# Designing a minibinder for UPF0102 protein ACIAD1132

Target, UPF0102 protein ACIAD1132: MPDMKPVQDIHAHHLGKWAENQALNILQANGFKLVIRNFHSRVGEIDLIVAKADELIFVEVKARTLGSYAAANEVLLVSQQRKIIKTAQYFLNRYPDYQQFYCRFDVICFDFPHKIAKTVQQDFSKLRYDQQWIENAFTL

Starting binder: MAELAELEYTEEDLDDFADEMLRRMRQYREILRRRAREQGRDLSELVREEGRPRRISERDFVEFLREKRAREAQ

All structures and effects described here come from computation, not experiment.

## Helix 1 and the loop before helix 3

Round 1 tests Met25Phe in binder helix 1, where methionine packs against the target's Ile85 and Phe105. It seems that the variant binds more strongly than the starting design in the prediction, so it becomes the running best. The new ring meets the target's Phe105 and Phe138, and probably suits this aromatic patch better than a flexible chain.

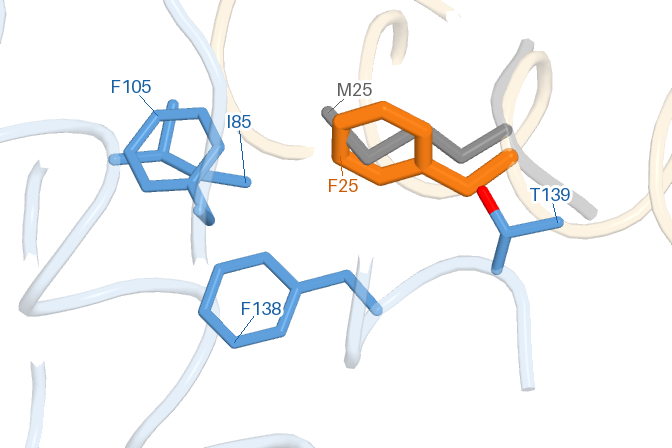
Met25Phe beside the target's Ile85, Phe105 and Phe138, with the old side chain gray, the new one orange and target residues blue. Dashes in these pictures mark polar contacts in a single prediction; the text counts only contacts that most of the models share.

Round 2 combines Gly51Arg, Arg55Gln and Glu58Arg. In the binder's loop, Gly51 has no steady contact, while Arg55 pairs with the target's Glu55 but lies near its positive Arg104. Glu58, in helix 3, touches the target's Gln89 and Gln99. Probably, the trio leaves the binder holding more tightly, as modelled, and all three are kept. Gln55 hydrogen-bonds to the target's Thr139 and the backbones of Cys103 and Phe105. Arg58 retains the Gln99 contact, and Arg51 finds no steady partner. Trading charge repulsion for hydrogen bonds may help, though no substitution is tested alone.

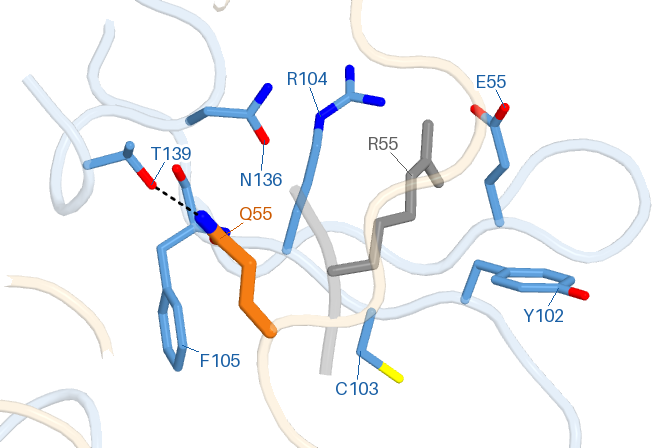
Arg55Gln near the target's Cys103, Arg104, Phe105 and Thr139.

Round 3 tries Tyr9Leu, Asp15Gly and Gln55Met. Tyr9, in the N-terminal loop, hydrogen-bonds to the target's Asn93; Asp15, in helix 1, forms salt bridges with its Arg82 and Lys86; and Gln55 makes the bonds just described. Due to these substitutions, the predicted interaction is severely undermined, and they are dropped. The new residues lose those side-chain bonds and Met55 loses the backbone pairing, so the cost may be shared.

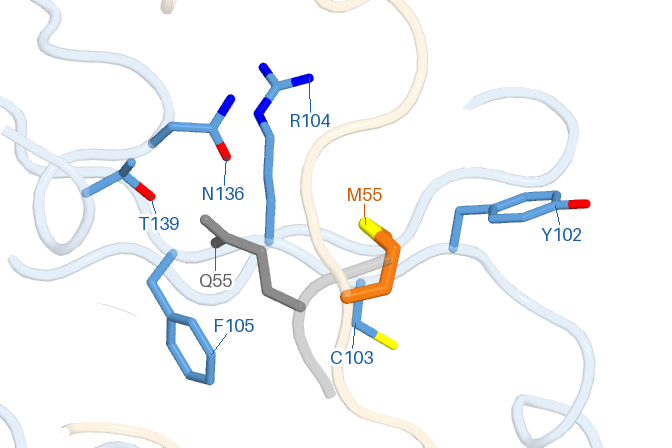
Gln55Met near the target's Tyr102, Cys103, Arg104 and Phe105.

## Helices 2 and 3 and the N-terminal loop

Round 4 makes Phe61Lys in helix 3, where the ring rests on the target's Gln89 and Asn93. One would expect this variant to bind far more weakly than the running best, which stays. Lysine touches only Gln89, and the binder's Tyr9 also loses Asn93. The ring may both cover the target helix and support Tyr9.

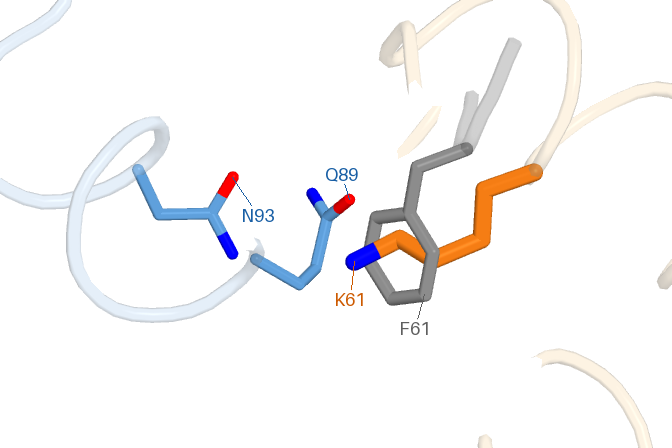
Phe61Lys beside the target's Gln89 and Asn93.

Round 5 tests Val47Trp in helix 2, where valine packs against the target's Asn136, Thr139 and Leu140. The variant seems, by prediction, to bind less strongly than the running best and is set aside. Tryptophan touches the same residues, but the binder's Tyr28 loses the target's Thr139 and its Pro53 loses Arg104. The bulky ring may displace its neighbors.

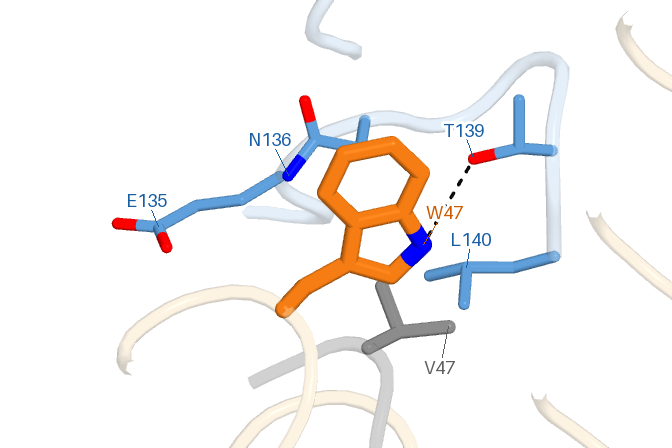
Val47Trp beside the target's Asn136, Thr139 and Leu140.

Round 6 replaces the same valine through Val47Ala. Probably, this leaves the modelled binding about as tight, and valine stays. Alanine only grazes the target's Asn136 and Leu140, suggesting that close packing here contributes little.

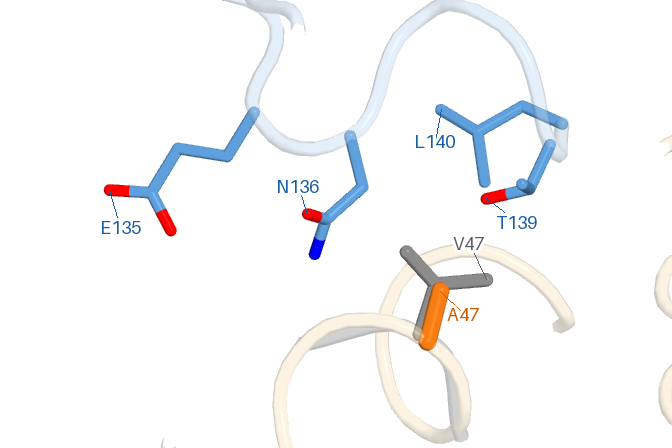
Val47Ala near the target's Asn136, Thr139 and Leu140.

Round 7 tries Tyr9Phe, removing the hydroxyl from the residue that bonds to the target's Asn93. Due to this substitution, the computed interaction is undermined, and tyrosine stays. Phenylalanine leaves Asn93 for the target's Tyr90, so the hydroxyl probably holds the ring in place.

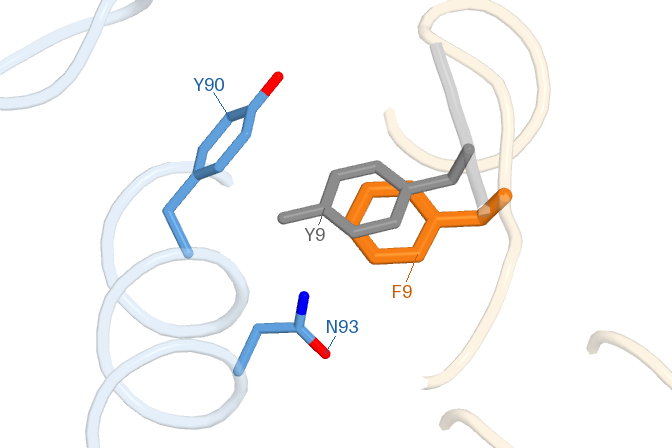
Tyr9Phe near the target's Tyr90 and Asn93.

Round 8 tests Val47Lys, again at the valine facing the target's Asn136, Thr139 and Leu140. One would expect weaker binding than with the running best, so it is discarded. Lysine makes no steady contact, and the binder's Gln55 loses its packing on the target's Phe105. This site apparently tolerates a small side chain better than a large or charged one.

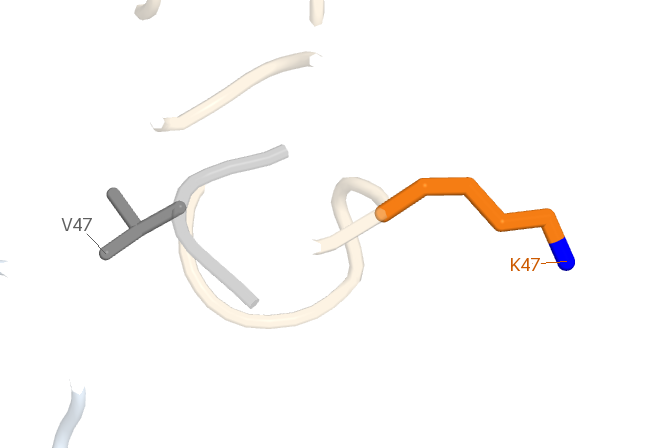
Val47Lys, with the old binder laid onto the new pose and no target residue close enough to draw.

## Helix 1 and loop positions 50 to 57

Round 9 combines Met21Ala, Leu22Phe and Arg54Glu. In helix 1, Met21 and Leu22 pack against the target's Ile85, with Leu22 also touching Arg82; the loop's Arg54 only brushes target residues 101 to 103. It seems that the variant binds far less strongly in the model, and it is dropped. Ala21 still touches Ile85, Phe22 moves to the target's Val78 and Gln81, and Glu54 bonds to the backbones of its Phe105, Phe138 and Thr139. Thinner packing around Ile85 or a rearranged loop could outweigh those new bonds.

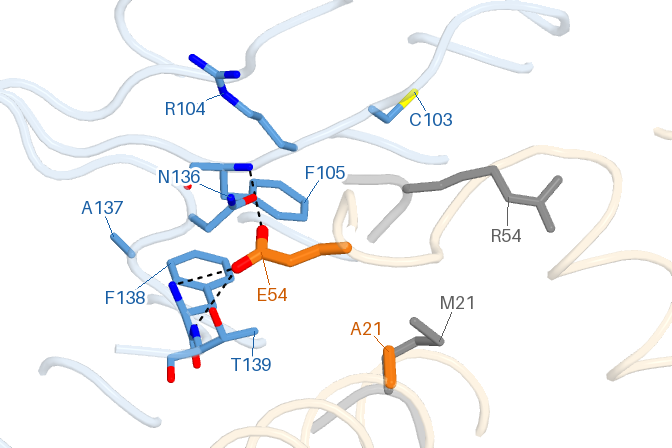
Arg54Glu and Met21Ala, with the old binder laid onto the new pose, near the target's Phe105, Phe138 and Thr139.

Round 10 tries Asp15Glu, Met21Leu and Ser57His. Asp15 pairs with the target's Arg82 and Lys86, Met21 touches its Ile85, and Ser57 skims its Gln89 and Leu92. Probably, the set leaves the predicted binding less tight, and it is not kept. Glu15 preserves both salt bridges, Leu21 keeps Ile85, and His57 meets the target's Tyr102. The binder's Tyr9 loses its hydrogen bond, but no single cause stands out.

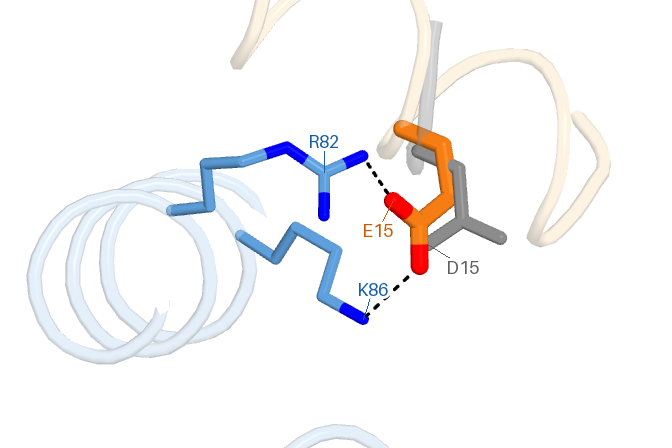
Asp15Glu beside the target's Arg82 and Lys86.

Round 11 makes Arg52Lys, where arginine forms a salt bridge with the target's Asp54 and packs on its Tyr102. With this substitution, the computed interaction is essentially undisturbed, and arginine stays. Lysine keeps both contacts, suggesting that either long, positive side chain serves.

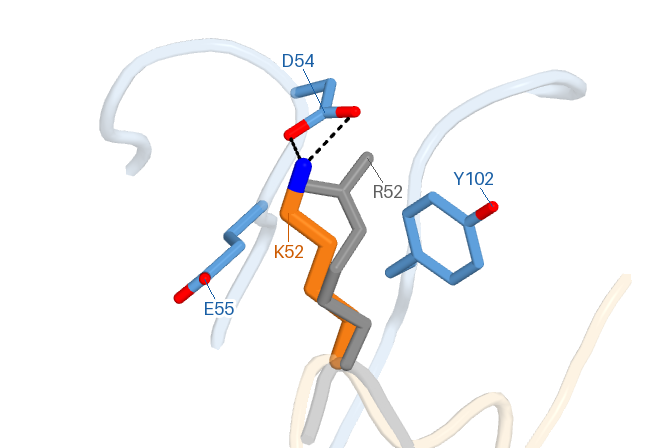
Arg52Lys beside the target's Asp54 and Tyr102.

Round 12 tests Glu50Gly at a loop residue that scarcely reaches the target's Asn136. One would expect the variant to bind much more weakly than the running best, so glutamate stays. Glycine has no steady contact, and the binder's distant Tyr9 loses the target's Asn93. Local contacts do not explain so large an effect; glycine may loosen the loop.

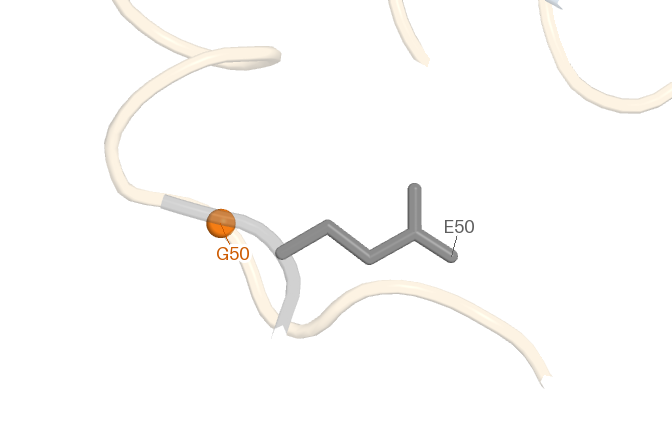
Glu50Gly, with the old binder laid onto the new pose and no target residue close enough to draw.

## The N-terminal loop and the central contacts

Round 13 combines Glu3Asp, Tyr9Met and Arg29Gln. Glu3 has no steady partner, Tyr9 bonds to the target's Asn93, and Arg29, in helix 1, packs on its Thr139 and Leu140 and bonds to the Leu140 backbone. The variant seems to bind far less strongly in the prediction and is discarded. Met9 touches the target's Tyr90 and Asn93 without a hydrogen bond, while Asp3 and Gln29 make no steady contact. Losing polar anchors at both ends of the interface is a plausible cause.

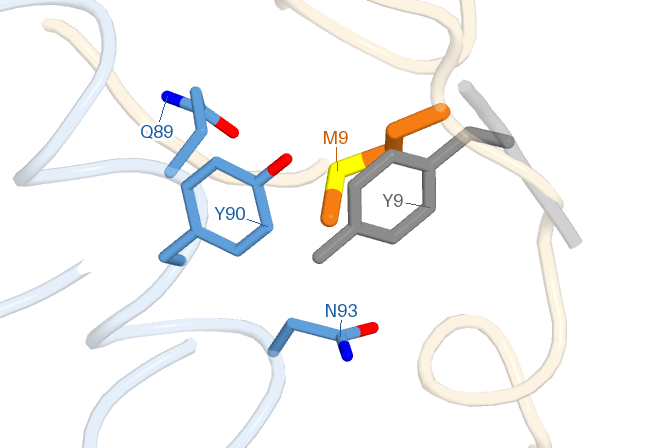
Tyr9Met near the target's Tyr90 and Asn93.

Round 14 tries Pro53Lys, where the loop's proline packs against the target's Arg104. Probably, this leaves the modelled binding less tight, and proline stays. Lysine finds no steady partner. It may be repelled by Arg104, and the loop may miss proline's rigidity.

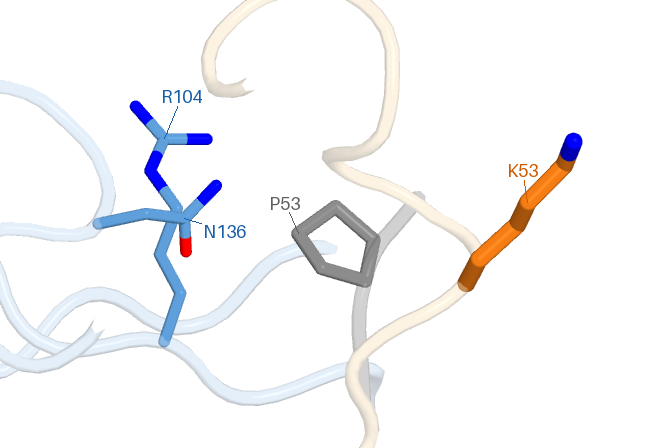
Pro53Lys near the target's Arg104 and Asn136.

Round 15 tests Ala18Ser, Val47Ile and Gln55Asn. Ala18, in helix 1, sits against the target's Ile85 and Lys86, Val47 against its C-terminal residues, and Gln55 along its strand from Cys103 to Phe105. Due to these substitutions, the predicted interaction is greatly undermined, and they are dropped. The complex cannot be modelled with confidence, so new contacts are unknown. Serine's polarity beside Ile85 or asparagine's shorter reach might contribute.

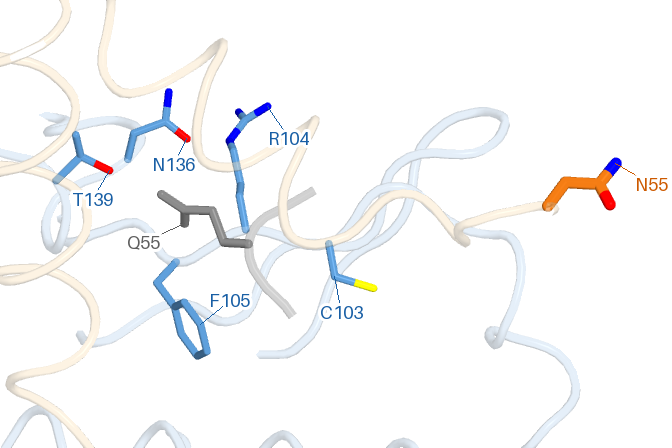
Gln55Asn, with the variant laid onto the earlier design's pose, near the target's Cys103, Arg104, Phe105 and Thr139.

Round 16 makes Met21Ile, where methionine packs against the target's Ile85. One would expect the variant to bind more tightly, and it becomes the running best. Isoleucine keeps the same partner, so the contacts alone do not explain the gain. Its stiffer, branched shape may fit more snugly; alanine and leucine, tried only in combinations, offer no clean comparison.

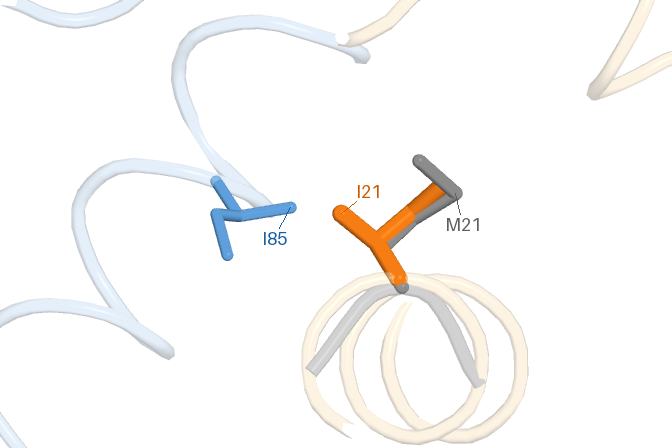
Met21Ile beside the target's Ile85.

Round 17 tests Glu3Arg at an N-terminal position without steady target contact. It seems that the variant binds about as strongly as the running best in the model, and glutamate stays. Arginine finds no steady partner either, so charge here probably matters little.

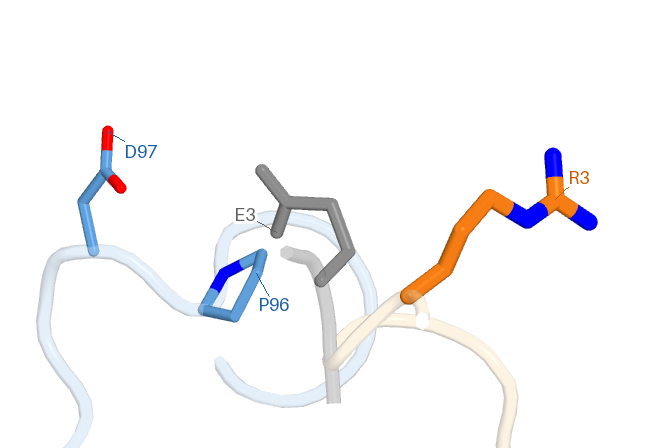
Glu3Arg with the target's Pro96 and Asp97.

## The whole interface

The best design overall carries Met21Ile, Met25Phe, Gly51Arg, Arg55Gln and Glu58Arg. It has a confidently modelled interface and is predicted to bind far more strongly than the starting binder.

Final binder: MAELAELEYTEEDLDDFADEILRRFRQYREILRRRAREQGRDLSELVREERRPRQISRRDFVEFLREKRAREAQ

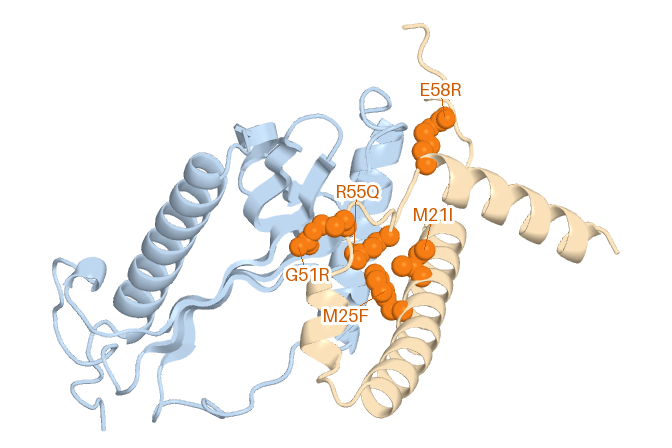
The final complex, with the target pale blue, the binder pale orange and side chains that differ from the start as orange spheres.

The predictions favor a hydrophobic center, with the binder's Ile21 and Leu22 against the target's Ile85, an aromatic Phe25 reaching its Phe105 and Phe138, and Ile56 against its Ala88 and Leu92. Beside the target's Asn93, they favor Phe61 and a tyrosine, hydroxyl included, at binder position 9.

Around that center, the favored design matches polar groups. Binder Asp15 and Asp19 face the target's basic Arg82 and Lys86 patch, a positive residue at position 52 meets its Asp54, Gln55 bonds along its strand, and Arg29 reaches its C-terminal backbone. The last two were tested only in combinations, so their individual value is less certain.

The predictions favor keeping binder position 47 small and nonpolar and retaining Glu50 and Pro53 in the loop. They argue against tryptophan at 47, glycine at 50, and lysine at 47, 53 or 61.